# Edits to a minibinder against twitching motility protein PilG

Target, PilG: MRLQRICLVDDARAMQTLANRVLVQQLGKELVVASNGFEALDVINTTEPDACFIDVDMPELNGLQLVSIIRANPKFEKMPIAMLSSAASIFDHQKGLIAGADRYLTKPFSKDSIEAALKEMEAMYE

Starting binder: PPRKLSKKEVAQVLFRLARILRRKFPNPDKDKEKRRAYYEAMRRAAREGDGERLEAIERELRA

Here is the predicted structure of the unmutated complex.
Amino acid sequence: MRLQRICLVDDARAMQTLANRVLVQQLGKELVVASNGFEALDVINTTEPDACFIDVDMPELNGLQLVSIIRANPKFEKMPIAMLSSAASIFDHQKGLIAGADRYLTKPFSKDSIEAALKEMEAMYE
Amino acid sequence: PPRKLSKKEVAQVLFRLARILRRKFPNPDKDKEKRRAYYEAMRRAAREGDGERLEAIERELRA
């Protein structure tokens, strides 16, 4: 299955710009953006994206809490989720897997790392 | 005595509250303080599985 609608949950303008350049402009995907975890719940529920990239370090509801909430909803139980972290912390990686994320990416992100993650997520549907 | 909500029940409520909150307070600049206050209340109630507090939040938002 090719993923069409991708959700990014990240309040960083640089990441939103990078995601738009790679996912929309280069790969022709639809990008929906949420700037915090509670906004993400509304965006995910209303748009039903095929996959999500979720930043770990968000203020009101952090990425780990968000993933746990998303996974508790049966509608999104199998939706691929990649966590985005600013540091390669082994503790954040373990917490992300416990919360239900499928992948873990460290910042700074590149075009290549986003594309690789997207290809892995597409393979999960197959 | 009221029982704790399960993680599934909390998630269902949070998905609903997030939508109601954004409809009631749609402007991210003008409504920033009110949104932040509700986010904090929702986060605390959700962490504790506090169904009564979540219901009170919903009632207030729908008023």

All structures and binding changes described here were computed for each variant, not measured.

## A11N + L14P

A11N + L14P seemed to hurt predicted binding severely. Both original residues, on binder helix 1, had rested against target I69, and A11 also met target A72. The variant had no reliable pose, plausibly because proline disrupts helices and asparagine suits a nonpolar surface poorly. The starting design remained the incumbent.

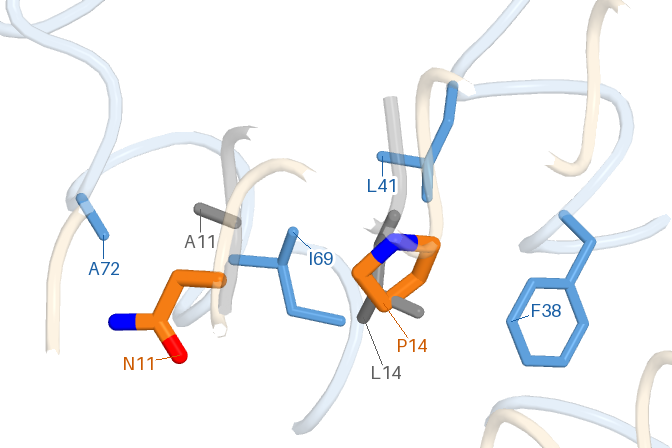
A11N + L14P overlaid on the earlier pose, with old side chains gray, new ones orange, and target F38, L41, I69 and A72 blue. In every panel, a dashed line is a polar contact in that particular model; the text goes by what most predictions agree on, which may be fewer bonds.

## A18V + R36K

The predicted binding verdict on A18V + R36K was that it worsened, and the edits were dropped. On helix 1, V18 kept alanine's contact with target D42 and added target F38 and L41. On helix 2, K36 lost arginine's glancing contact with target E60. Binder R19 and Y39 also stopped packing against target D42 and E60, respectively, losses that may have outweighed the gains.

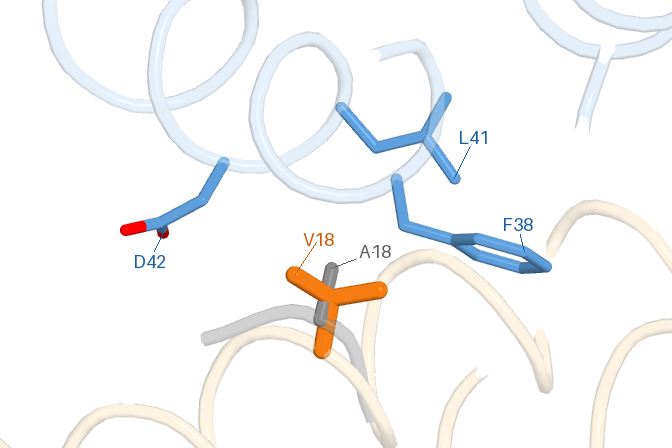
A18V beside target F38, L41 and D42.

## K7S + A11W

K7S + A11W was likely a large setback for modelled binding and was discarded. Binder K7 had only grazed target S68 and A72, while A11 sat against target I69 and A72. No dependable complex emerged. Tryptophan may have been too bulky for the alanine's place, although its effect was not isolated.

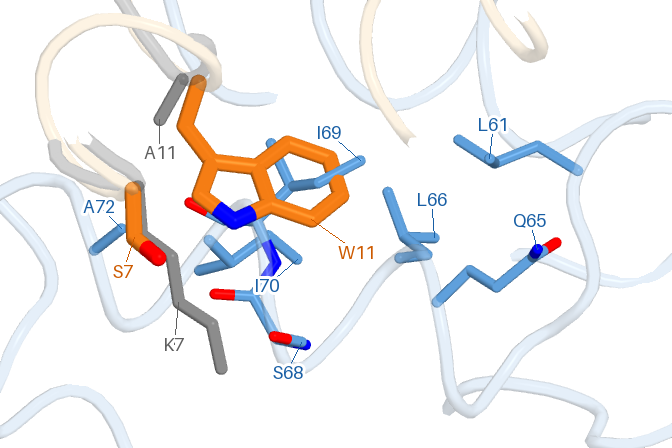
K7S + A11W overlaid on the earlier pose, near target Q65, S68, I69 and A72.

## P1S + R22S

P1S + R22S was evaluated for binding, and the computed call was favorable. Binder position 1, in a loop, had no stable target contact before or after. On helix 1, R22 had lain against target E39 and formed a salt bridge with target D42, whereas S22 hydrogen-bonded to D42. Binder R19 stopped packing against that aspartate but kept its salt bridge. A compact hydrogen-bond donor may therefore fit here better than a second long cation. Both edits were carried forward in the new incumbent.

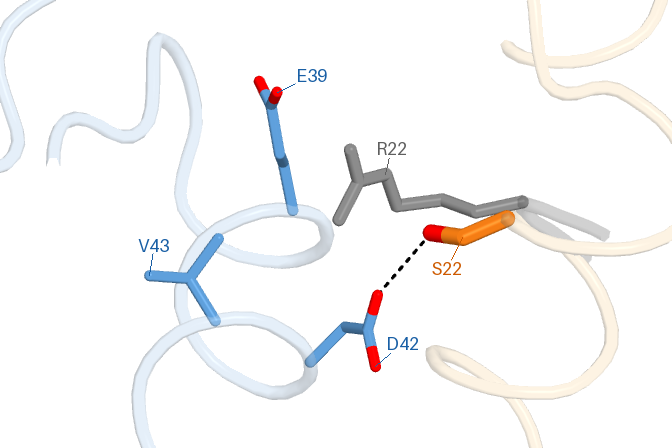
R22S beside target E39, D42 and V43.

## R36M + R43L

Upon R36M + R43L, the complex was predicted to form far less readily, so the incumbent stood. In its helix 2, R36 formed a salt bridge with target E60, and R43 hydrogen-bonded to that residue's backbone. M36 still touched target E60 and L43 touched target F38, but neither side chain could supply those polar bonds, a likely cause of the decline. Binder Y39 also lost contact with target E60.

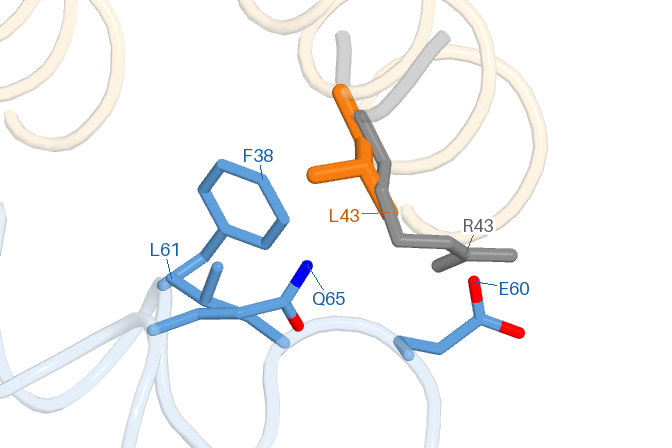
R43L beside target F38, E60, L61 and Q65.

## R19F + M42N

Adding R19F + M42N was expected to make binding much weaker, and neither edit was kept. Binder R19 had paired with target D42 and touched target T46, while M42, on helix 2, lay against target F38. The variant could not be placed with confidence. Either mismatch could be responsible: a nonpolar ring facing a carboxylate, or a polar amide facing a hydrophobic ring.

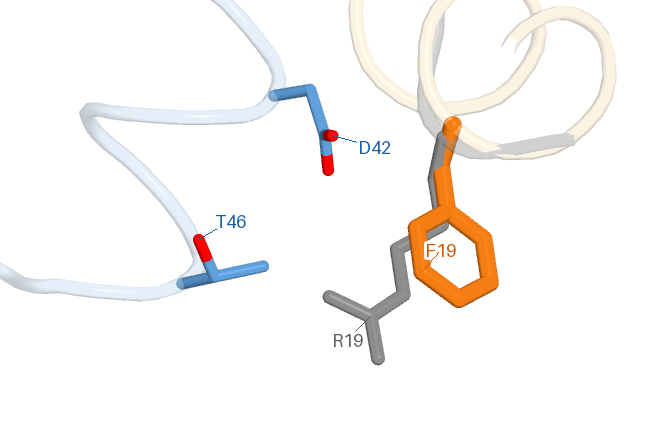
R19F overlaid on the earlier pose, near target D42 and T46.

## R19K + Y39F

R19K + Y39F appeared to hurt modelled binding greatly and was rejected. Binder R19 had bridged to target D42, and Y39 had contacted target N36, F38 and E60, but the variant's pose was uncertain. Lysine preserves the charge and phenylalanine the ring, so the hydrogen-bonding geometry of arginine, the tyrosine hydroxyl, or both may have mattered.

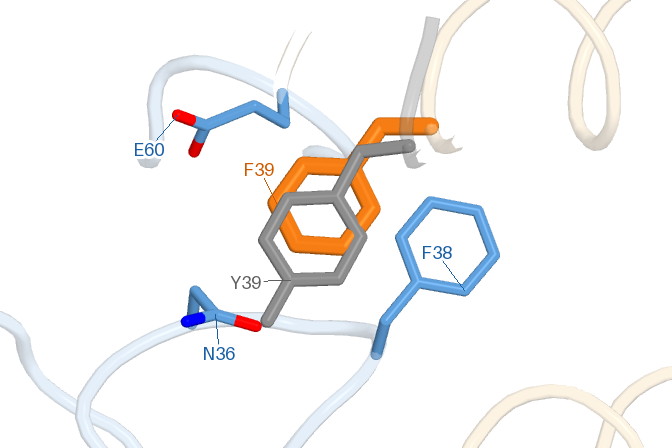
Y39F beside target N36, F38 and E60.

## A11D + L14V

With A11D + L14V in the binder, predicted binding worsened sharply, leaving the incumbent unchanged. Both original residues had leaned on target I69, and no trustworthy pose remained. Aspartate would bring a charge to that nonpolar patch, while valine is shorter than leucine and less suited to a helix.

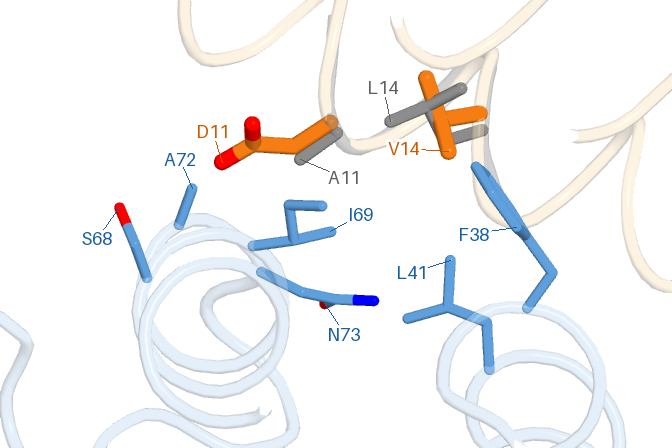
A11D + L14V overlaid on the earlier pose, near target L41, I69 and A72.

## A18M + Y39F

A18M + Y39F was a predicted setback and was not retained. Binder A18 had only brushed target F38, L41 and D42, whereas M18 settled against the first two. Binder F39 kept target F38 and E60 but lost target N36, possibly for want of the hydroxyl. A new salt bridge between binder R35 and target E39 did not rescue the design.

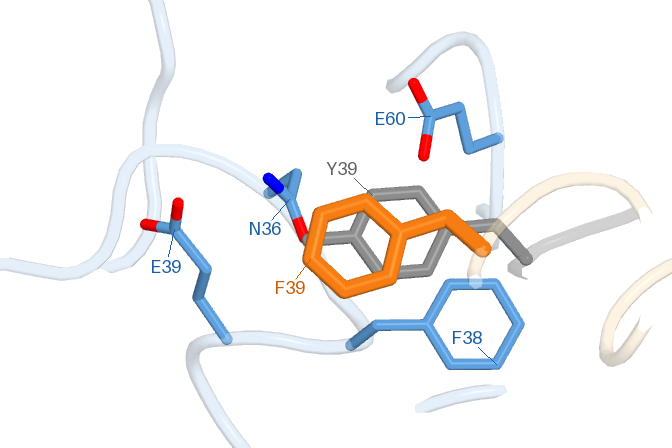
Y39F beside target N36, F38, E39 and E60.

## A18V + R19I

The computed call on A18V + R19I was strongly unfavorable, and the incumbent stayed. The binder shifted, bringing V18 against target F38, L41 and L61, and I19 against target L41, D42 and N45, without arginine's salt bridge. Helix 2 lost its salt bridge and backbone hydrogen bond to target E60, along with its contact with target N36. New hydrophobic packing apparently could not replace these polar anchors.

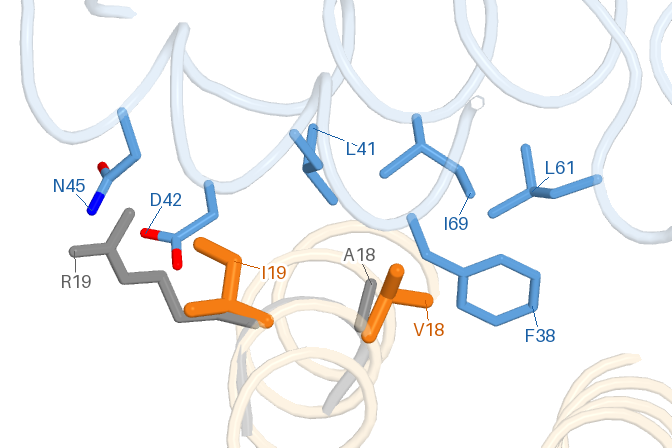
A18V + R19I near target F38, L41, D42, N45 and L61, with the old binder overlaid on the new pose.

## F15M + S22Y

Upon F15M + S22Y, the modelled complex formed far less readily, and the pair was dropped. On helix 1, F15 had nestled among target L41, N45, I69, I70, N73 and F76, while S22 bonded to target D42. No credible arrangement was found. Flexible methionine may have filled the pocket less well than a ring, or tyrosine may have crowded the serine's site.

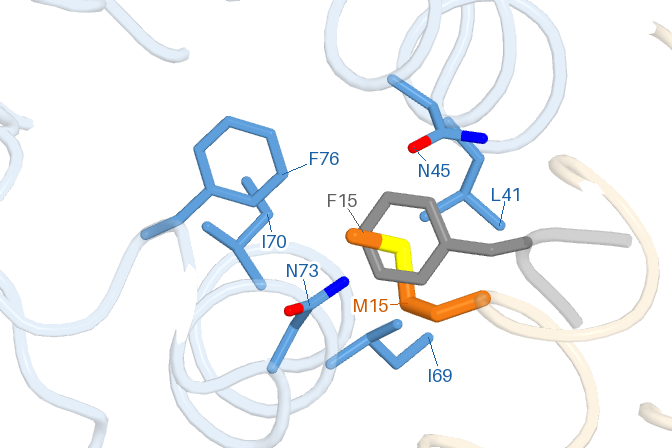
F15M among target L41, N45, I69, I70, N73 and F76.

## K8L + A18K

Adding K8L + A18K was predicted to weaken binding greatly, so neither edit advanced. Binder K8 had skimmed target A72, and A18 had sat just within reach of target F38, L41 and D42. The variant lacked a reliable pose. Despite the nearby aspartate, a long, charged lysine may fit poorly in the partly hydrophobic space around binder position 18.

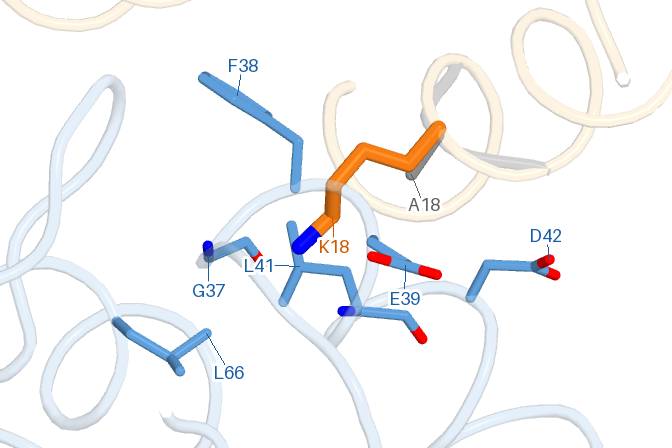
A18K overlaid on the earlier pose, near target F38, E39, L41 and D42.

## K8F + R19K

K8F + R19K seemed to hurt computed binding badly and was set aside. The incumbent's light K8 contact with target A72 and its R19 salt bridge to target D42 gave way to an uncertain pose. This second loss involving R19K suggested that positive charge alone was insufficient there, although each had a companion edit.

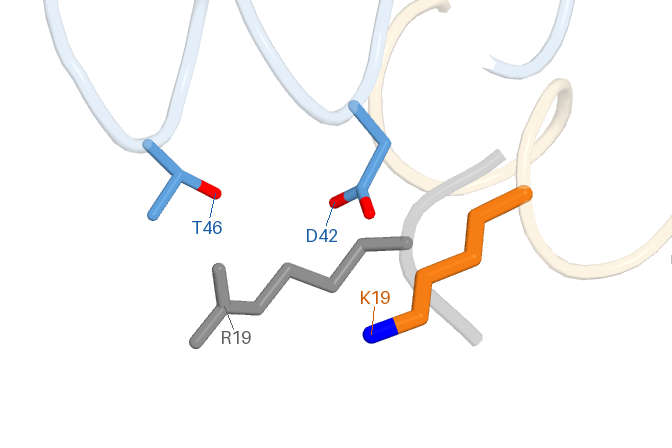
R19K beside target D42 and T46.

## L14F + R36H

The verdict on L14F + R36H was that predicted binding worsened greatly, and the incumbent held. Binder L14 had touched target I69, and R36 had paired with target E60, but the variant could not be positioned reliably. Phenylalanine may have crowded the first site, and histidine, shorter and mostly neutral, would be a poor salt-bridge partner at the second.

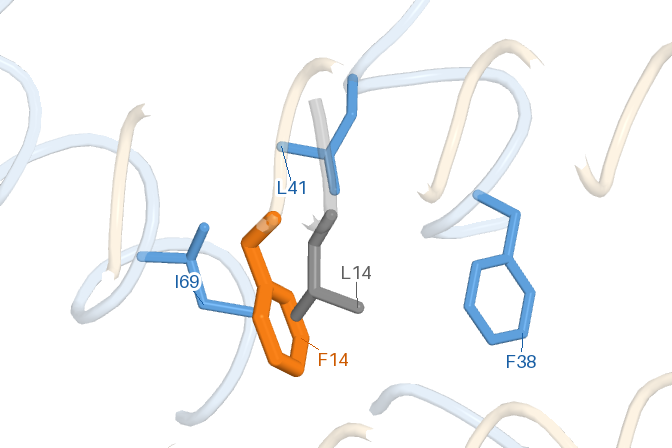
L14F beside target F38, L41 and I69.

## R36Q + Y39F

R36Q + Y39F was likely a major setback for predicted binding and was discarded. Neutral Q36 lost the salt bridge to target E60, while F39 preserved the contacts with target N36, F38 and E60. Binder R19 also disengaged from target D42 and T46. Losing salt bridges on both helices plausibly explained the result.

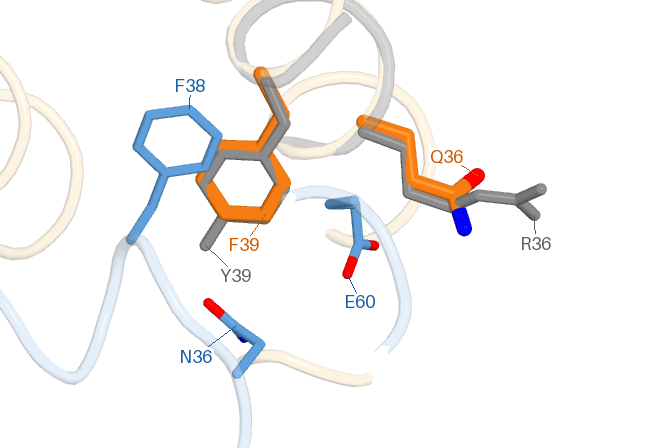
R36Q + Y39F beside target N36, F38 and E60.

## K8R + R19H

K8R + R19H was evaluated for binding, and the predicted effect was favorable. Where binder K8 had grazed target A72, R8 lay against target P74, in a loop. Binder H19 gave up arginine's salt bridge and its contact with target T46, instead packing against target D42 and hydrogen-bonding to it. That aspartate may favor a well-placed donor over charge alone, though the gain could have come from either edit. This design became the incumbent.

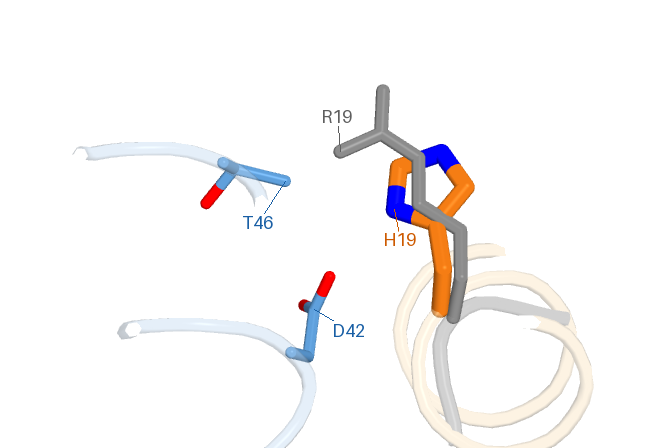
R19H beside target D42 and T46.

## A11Y + Y39E

Upon A11Y + Y39E, the complex was predicted to form much less readily, and the edits were rejected. Binder Y11 added target S68 and A72 to alanine's contact with target I69. Binder E39 retained only target F38, perhaps because target E60 repelled it. Binder R8 and H19 lost their packing against target P74 and D42, respectively, and binder R43 lost its hydrogen bond to the target E60 backbone.

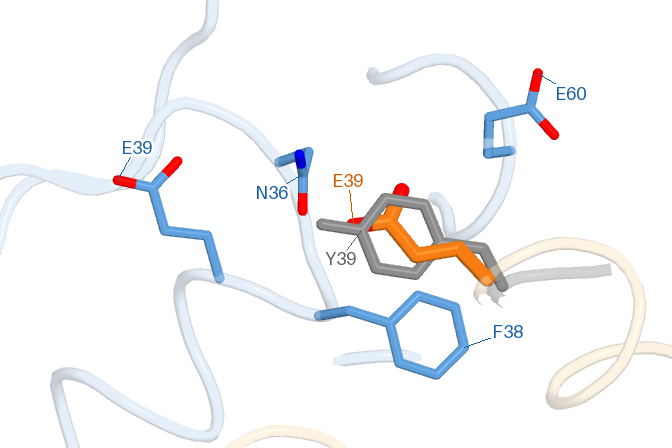
Binder Y39E beside target N36, F38, E39 and E60.

## P1S + K8R + R19H + R22S

The best design carried P1S + K8R + R19H + R22S. It had a confidently modelled interface and was predicted to bind far better than the starting binder.

Final binder: SPRKLSKREVAQVLFRLAHILSRKFPNPDKDKEKRRAYYEAMRRAAREGDGERLEAIERELRA

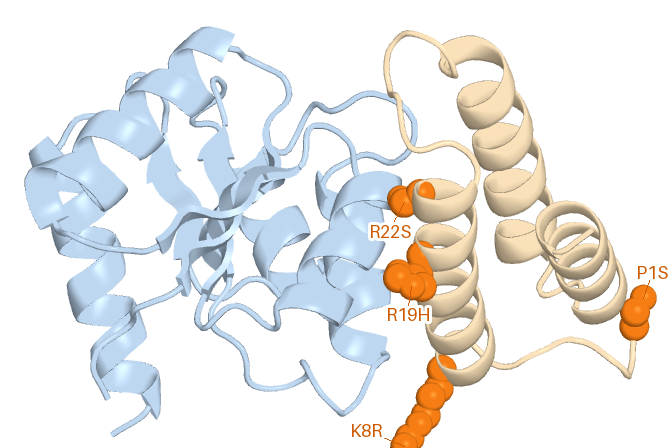
The final complex, with PilG pale blue, the binder pale orange, and the side chains of P1S + K8R + R19H + R22S as orange spheres.

Against PilG, the predictions favored hydrophobic packing bordered by specific polar bonds. On binder helix 1, this meant aromatic F15 in the pocket around target L41, I69 and F76, with small A11 and aliphatic L14 against target I69. Binder R8 reached target P74, and the compact donors H19 and S22 bonded to target D42. On helix 2, Y39, M42 and R43 covered target F38, with Y39 also reaching target N36, and the arginines at 36 and 43 formed salt bridges with target E60.

The predictions disfavored designs that enlarged binder A11 or A18, replaced L14, F15, Y39 or M42, removed either of those arginines, or put lysine or a hydrophobic residue at position 19. Extra packing did not compensate in the designs that lost their hold on target E60. Because every design changed two residues at once, these preferences for single positions remain inferences.